# A minibinder for a flavodoxin domain-containing protein

The target, a flavodoxin domain-containing protein from the Terrabacteria group: MLKVVYGSMYGHTKRYAEDFAQHFNTEAVSYKECGRLNADDYLVYFGALFAGGVHGLESIKGTPKHVTLVTVGLSDPTNPENVANIRKSIELSESKRDFDIADVFHLRGGIDYKNLQLKHKLMMKMLYTKAKRTPEAEQSDETKTMLKTYGGVVDFVDPQTLAPIVDHVKRTYRS

The starting binder, 65 residues long: SSFAELIAFLFHNDNPDPQIKFVEEELAEVNDDEVEERKILRQLLRVLKKEKKERERRRDRDDDQ

Here is the predicted structure of the unmutated complex.
């Protein structure tokens, strides 16, 4: 069965997952509500890139026959260094999953600070105050970006970027 | 970088144990004049400890299966 599941921080990932699911006449569900997957399932997981990790992916249980991962982040996925950093993060969590990931796609989402859970708001605020204490000459590009975007709203969601993923899943789900 | 690794560590998974340890260590290092930082860390510590307690309750129910 085709299962469309999402882990969303700001709502952007949920928007992509819901739009994707409409192409297959199904519903997107949160990772918190999807339950254990079985060997007959084809999983399409939409995961927010937050703090260098894929939100909710480690909570997915079961052994679906195929997993297509779609990451949704602030960084521009046309930049190969950004893609390499994302893929490194996915590799670091490999031992925490019961399944292999067959395909990975990268989409651009955004930031909406008001949609963070209290825990994540406090973590972001703590990180922001820590980053501000770092001398500017010692700040990484990631630190500078976080300082620039903290508390703001950015929306790069583009439903047209789903098209290659829809085509891919149509080919691989029916195979 | 060290900052990117810290972000990944804090947000990458839902295990509160290493997060609590990190916040307790940060609280021990906070200077007297860093009042806002101390307040944020104390709030975060309370939230993480509550989540740990709730996670332990869920694990106990799951182990009964």

The site combines a helical stretch of the target, L118 to R133, with a loop spanning F50 to H55. The helix offers greasy leucines and methionines among positively charged lysines and an arginine. Binder helix 1 meets both loop and helix, while binder helix 3 lies along the helix.

Every structure and binding effect described here is computed, not measured. Substitutions always refer to the binder, and each design is built on, and compared with, the best so far: the incumbent.

## Helix 3 and the neighbouring helices

Could you tell me whether the design with A4I, E36L, I40K and Q43Y loses or gains affinity?

Prediction: It loses a great deal, and no reliable pose emerges. In the incumbent, E36 pairs with target K125, I40 lies against target K125 and M126, and Q43 meets target L122; A4 has no steady partner. Removing an acid and adding a lysine beside K125 may be unfavorable, but the four substitutions cannot be separated.

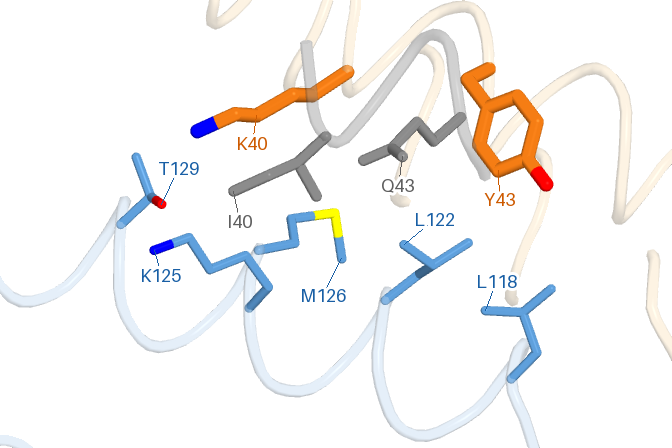
I40K and Q43Y near target L122, K125 and M126, with old side chains gray, new ones orange and target residues blue. The close-ups each come from a single predicted structure, whose polar contacts are dashed; the text follows the consensus of the predictions, so the two can differ.

Briefly: what do F9L, Q19Y, N31D and E34D do to binding?

Prediction: They impair it severely, leaving the binder without a dependable placement. Of the original residues, only E34 has a firm contact, a salt bridge with target R133; Q19 just grazes target M123. These contacts do not explain so large a decline.

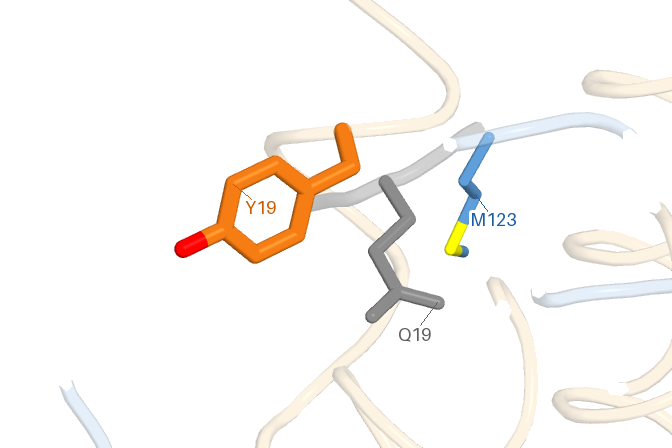
Q19Y beside target M123, with the variant laid onto the earlier pose.

Should I expect F22Y with Q43N to boost binding?

Prediction: No, expect about the same. Y22 rests on target M126 as the phenylalanine does, and N43 still meets target L122. Both substitutions are conservative, and the incumbent stays.

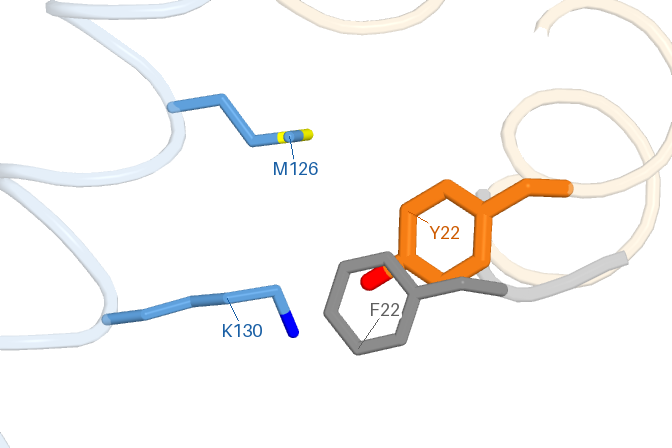
F22Y with target M126 and K130.

## Helix 1 and the target loop

I only have budget for designs that improve binding. Does A4M, I7A, A8R and L10I together qualify?

Prediction: It qualifies; binding goes up, and this design becomes the incumbent. Unlike the alanine it replaces, M4 reaches target L127. R8 trades a backbone hydrogen bond with target A51 for packing there, plus a salt bridge with target E142. Meanwhile, A7 gives up the isoleucine's contacts with target A51 and L127, and I10 has no steady partner. The longer reach at 4 and 8 plausibly helps, though no substitution is isolated.

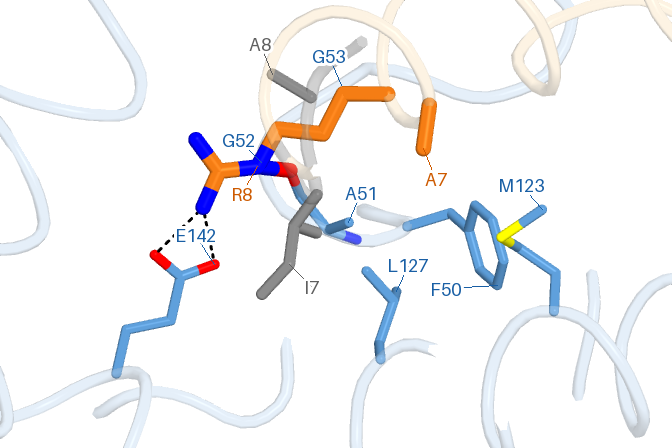
A8R and I7A among target A51, M123, L127 and E142.

Does the design with R8Q and E34D lose affinity?

Prediction: Yes, affinity is lost. Q8 touches target G52 but lacks the arginine's packing on target A51 and its bridge to target E142. D34 gains a salt bridge with target R133, so losing the arginine seems the likelier cause.

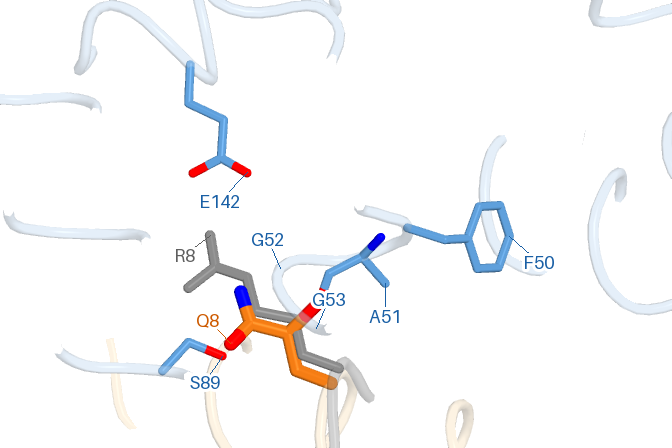
R8Q near target A51, G52 and E142.

Do M4W and E34W lose or gain affinity relative to the incumbent?

Prediction: Neither, so the incumbent stays. W4 keeps the contact with target L127 and adds target A51, while W34 leans on target R133. Elsewhere, binder F3 slips off target L127 and binder L48 off target K119, perhaps offsetting the gains.

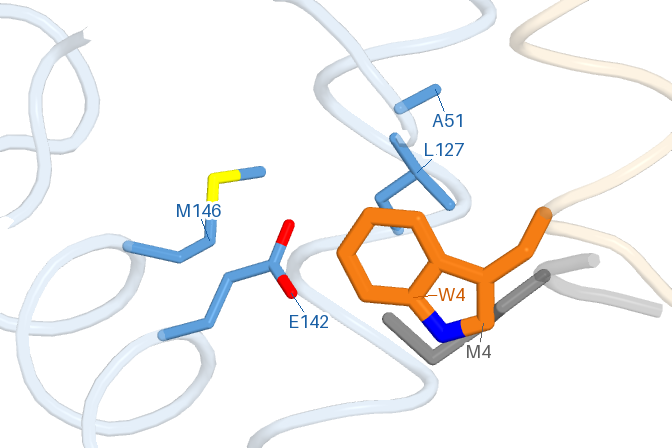
M4W with target A51, L127, E142 and M146.

What about F11K, Q19E, E36L and Q43W?

Prediction: They sharply impair binding, and the model finds no convincing pose. The incumbent's F11 nestles against target F50 and M123, a greasy setting poorly suited to lysine. That is a plausible cause, but the design also alters Q19's hydrogen-bonding group at target K119, removes the acid facing target K125 and adds bulk at target L122.

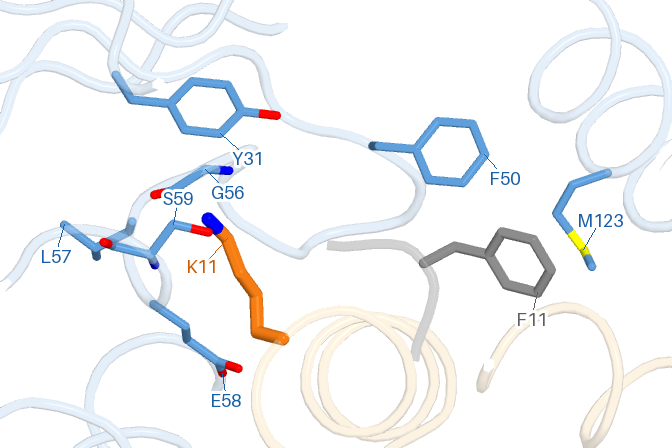
F11K in the variant laid onto the earlier pose, with target residues including F50, L57 and M123.

## Helix 3 along the target helix

Is a boost likely from E34P and Q43R?

Prediction: No, expect little change; neither is kept. P34 settles against target R133, and R43 maintains the contact with target L122. Binder E36 loses its bridge to target K125 as binder E37 gains one to target K130, suggesting that these charge pairs can be traded.

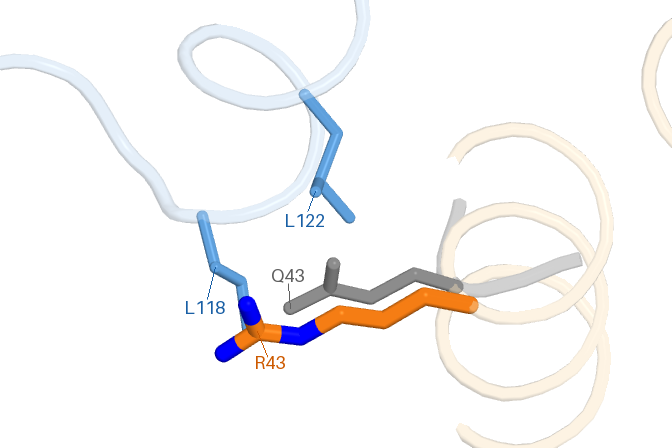
Q43R beside target L118 and L122.

On a budget for improvements only, does the design with Q19D, L44F, L48W and E51K qualify?

Prediction: It doesn't; binding falls steeply, with no trustworthy pose. All four original residues touch target K119: Q19 by a hydrogen bond, L44 and L48 by packing, and E51 by a salt bridge. Two bulky rings may crowd that lysine, and the charge reversal may repel it.

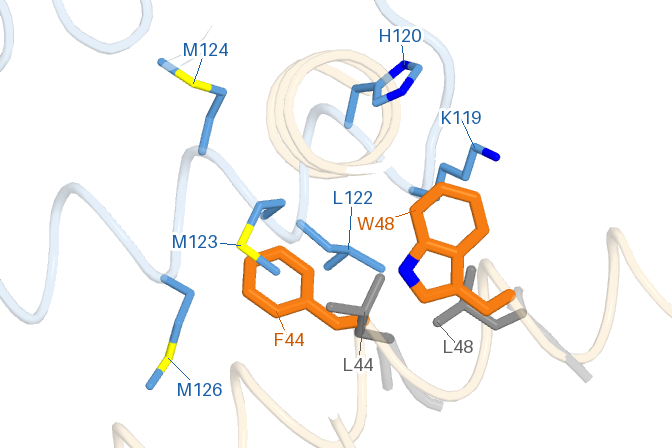
L44F and L48W near target K119, L122 and M123, with the variant laid onto the earlier pose.

Do L41V and V47I cost affinity?

Prediction: Yes, a great deal, and the pose shifts. V41 still touches target M126, and I47 keeps target L118 and K119 but loses L122. Binder E37 and I40 both leave target M126. Each substitution changes just one carbon, which suggests that this face depends on a close fit.

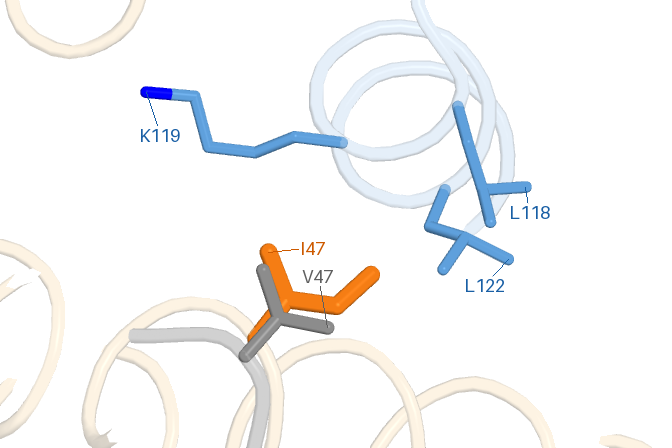
V47I with target L118, K119 and L122, the old binder laid onto the new pose.

Could you tell me whether F3Y with L44K loses or gains affinity?

Prediction: It loses heavily, and the binder cannot be placed with confidence. The incumbent's F3 lies on target L127 and K130, and its L44 on target K119 and L122. A lysine at 44 would put positive charge against a leucine and another lysine, probably a greater insult than the added hydroxyl at 3.

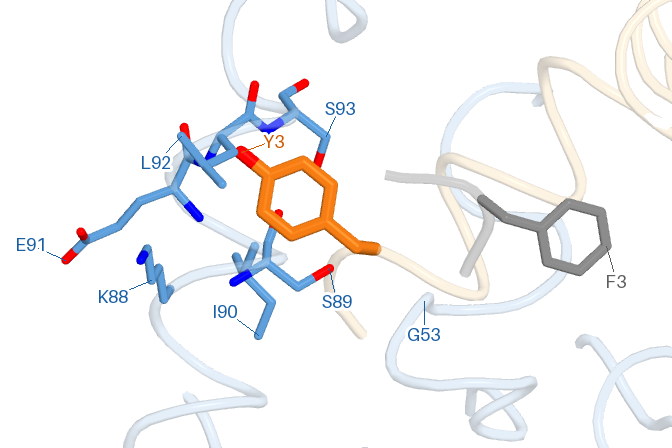
F3Y in the variant laid onto the earlier pose, with target G53 and K88 to S93.

## Helix 1 and the surrounding contacts

In short, how do F3Q, R8S, E37L and V47A affect binding?

Prediction: They impair it. Q3 loses target L127 and only brushes target K130. S8 touches target G52 but forms no bridge to target E142. L37 packs against target T129 and K130 but cannot pair with target R133, and A47 lets go of target L118, K119 and L122. Any of these losses could contribute.

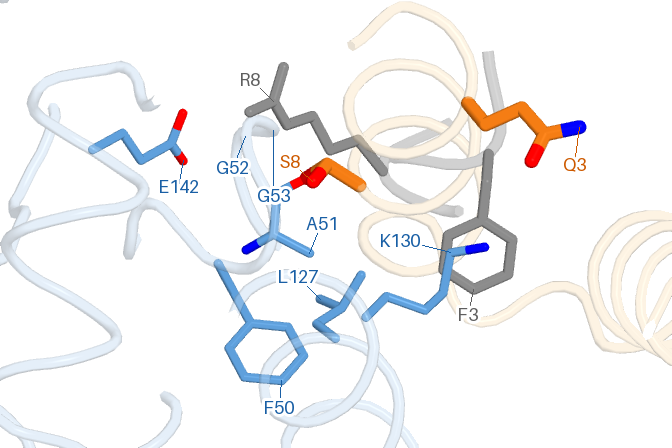
R8S and F3Q with target A51, G52, L127, K130 and E142.

Should I expect a boost from A7N and Q19F?

Prediction: No, expect a decline. Position 7 swaps a faint contact with target M123 for an equally faint one with target G52. F19 cannot make the glutamine's hydrogen bond to target K119 and finds no replacement. The lost bond, or a polar residue on helix 1's greasy face, may be responsible.

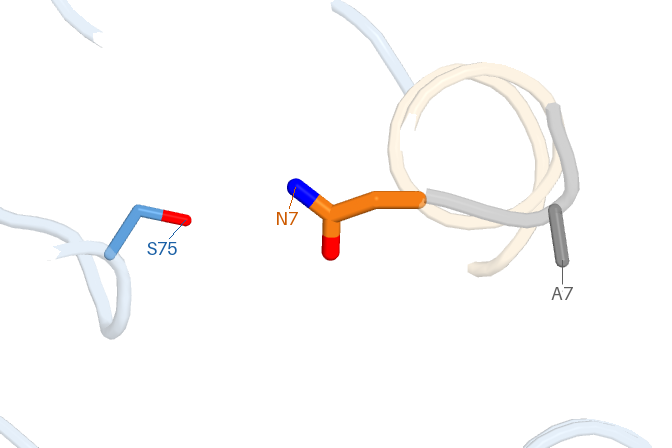
A7N with target S75, the old binder laid onto the new pose.

If I can only afford improvements, does F11W with I40R qualify?

Prediction: It doesn't; binding drops sharply and the pose moves. W11 keeps target F50, loses M123 and reaches target M9, H120, M124 and H55. R40 abandons target M126 and sits close to the like charge of target K125, whose bridge with binder E36 disappears. Repulsion there may outweigh the ring's wider contacts.

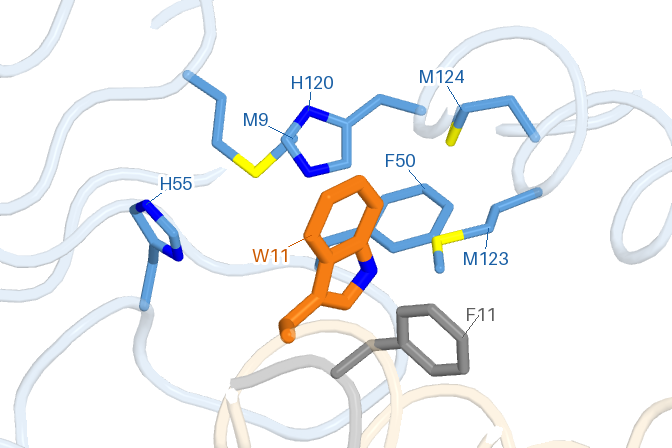
F11W with target M9, F50, H55, H120, M123 and M124.

Does the design with E5K and F11W lose affinity?

Prediction: No, it gains affinity and becomes the incumbent. W11 again spreads over target M9, F50, H120 and M124, and binder H12 gains a hydrogen bond to the backbone of target F50. Position 5 has no steady contact before or after. The comparison points to I40R as the previous design's problem, although E5K may also contribute here.

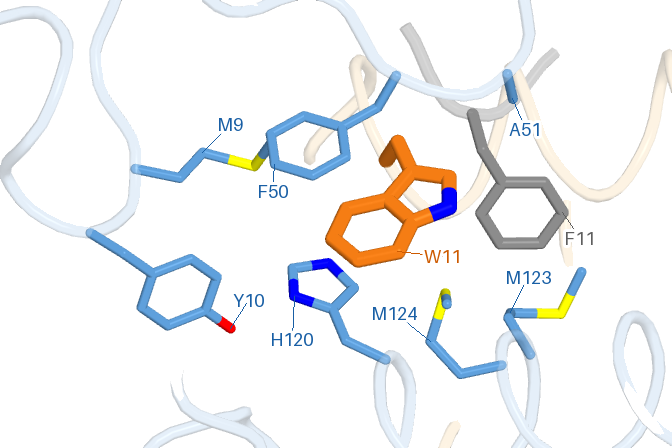
F11W among target M9, Y10, F50, H120 and M124.

## Helix 2 and the helices beside it

Do E25R and Q43E bring a loss or a gain in affinity?

Prediction: A gain, and both are carried forward. Neither residue at 25 steadily touches the target, and E43 meets target L122 just as the glutamine does. Binder W11 adds a contact with target Y10. An acid may suit this lysine-rich helix, but no new salt bridge appears, so the gain is largely unexplained.

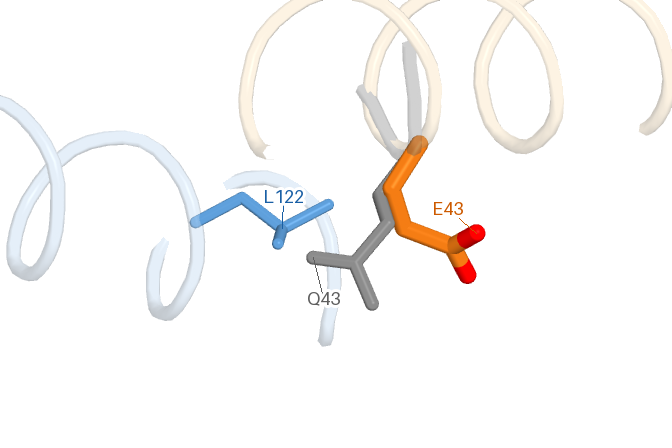
Q43E beside target L122.

Briefly: W11F and E26V, and binding?

Prediction: They improve it, giving a new incumbent. F11 gives up target Y10 and L116, keeps F50, H120 and M124, and picks up M9, A51 and M123. Binder A7 also settles onto target M123. Position 26 has no steady contact either way. The smaller ring may seat better in this background, but E26V could share the credit.

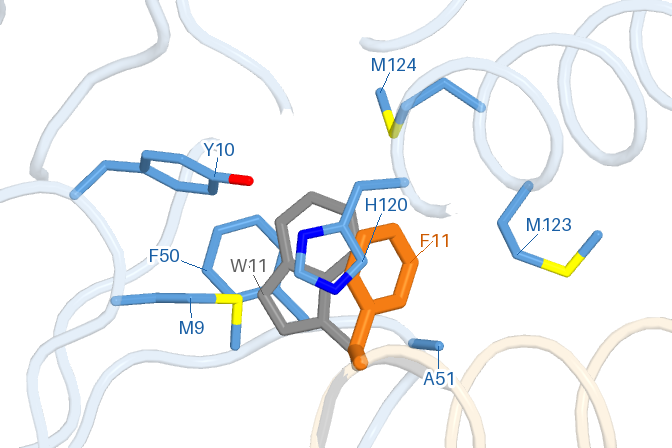
W11F with target M9, F50, A51, H120, M123 and M124.

## What the target wants

The best design overall is this last one, predicted to bind far better than the start: SSFMKLARFIFHNDNPDPQIKFVERVLAEVNDDEVEERKILRELLRVLKKEKKERERRRDRDDDQ

It carries A4M, E5K, I7A, A8R, L10I, E25R, E26V and Q43E, and its modelled interface is confident.

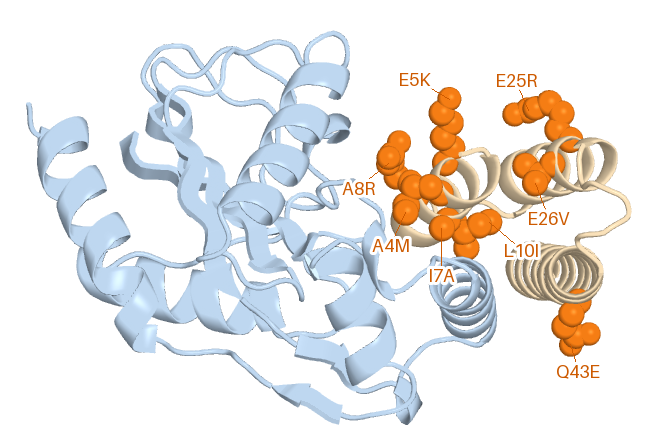
The final complex, with the target pale blue, the binder pale orange and side chains that differ from the start as orange spheres.

On binder helix 1, the predictions favor an aromatic ring at 11, between target F50 and the H120, M123 and M124 patch; both phenylalanine and tryptophan appear in improved designs. Hydrophobic F3 and M4 and a small A7 cover target M123, M126 and L127. R8 and H12 hydrogen-bond to the target loop. Both designs that replace R8 fare worse, although its bridge to target E142 is absent from the final model.

On binder helix 3, they favor closely fitting aliphatic residues at 40, 41, 44 and 47, against target L118, L122 and M126. Acids at 36, 37 and 51 complement target K125, K130, R133 and K119. Position 43 accepts several polar side chains, and position 34 accepts even tryptophan or proline.

The predictions argue against positive charge at binder positions 11, 40, 44 and 51, large rings at 43, 44 and 48, and resizing 41 and 47 together. Each warning comes from combined substitutions, so it marks a risk rather than a proven cause.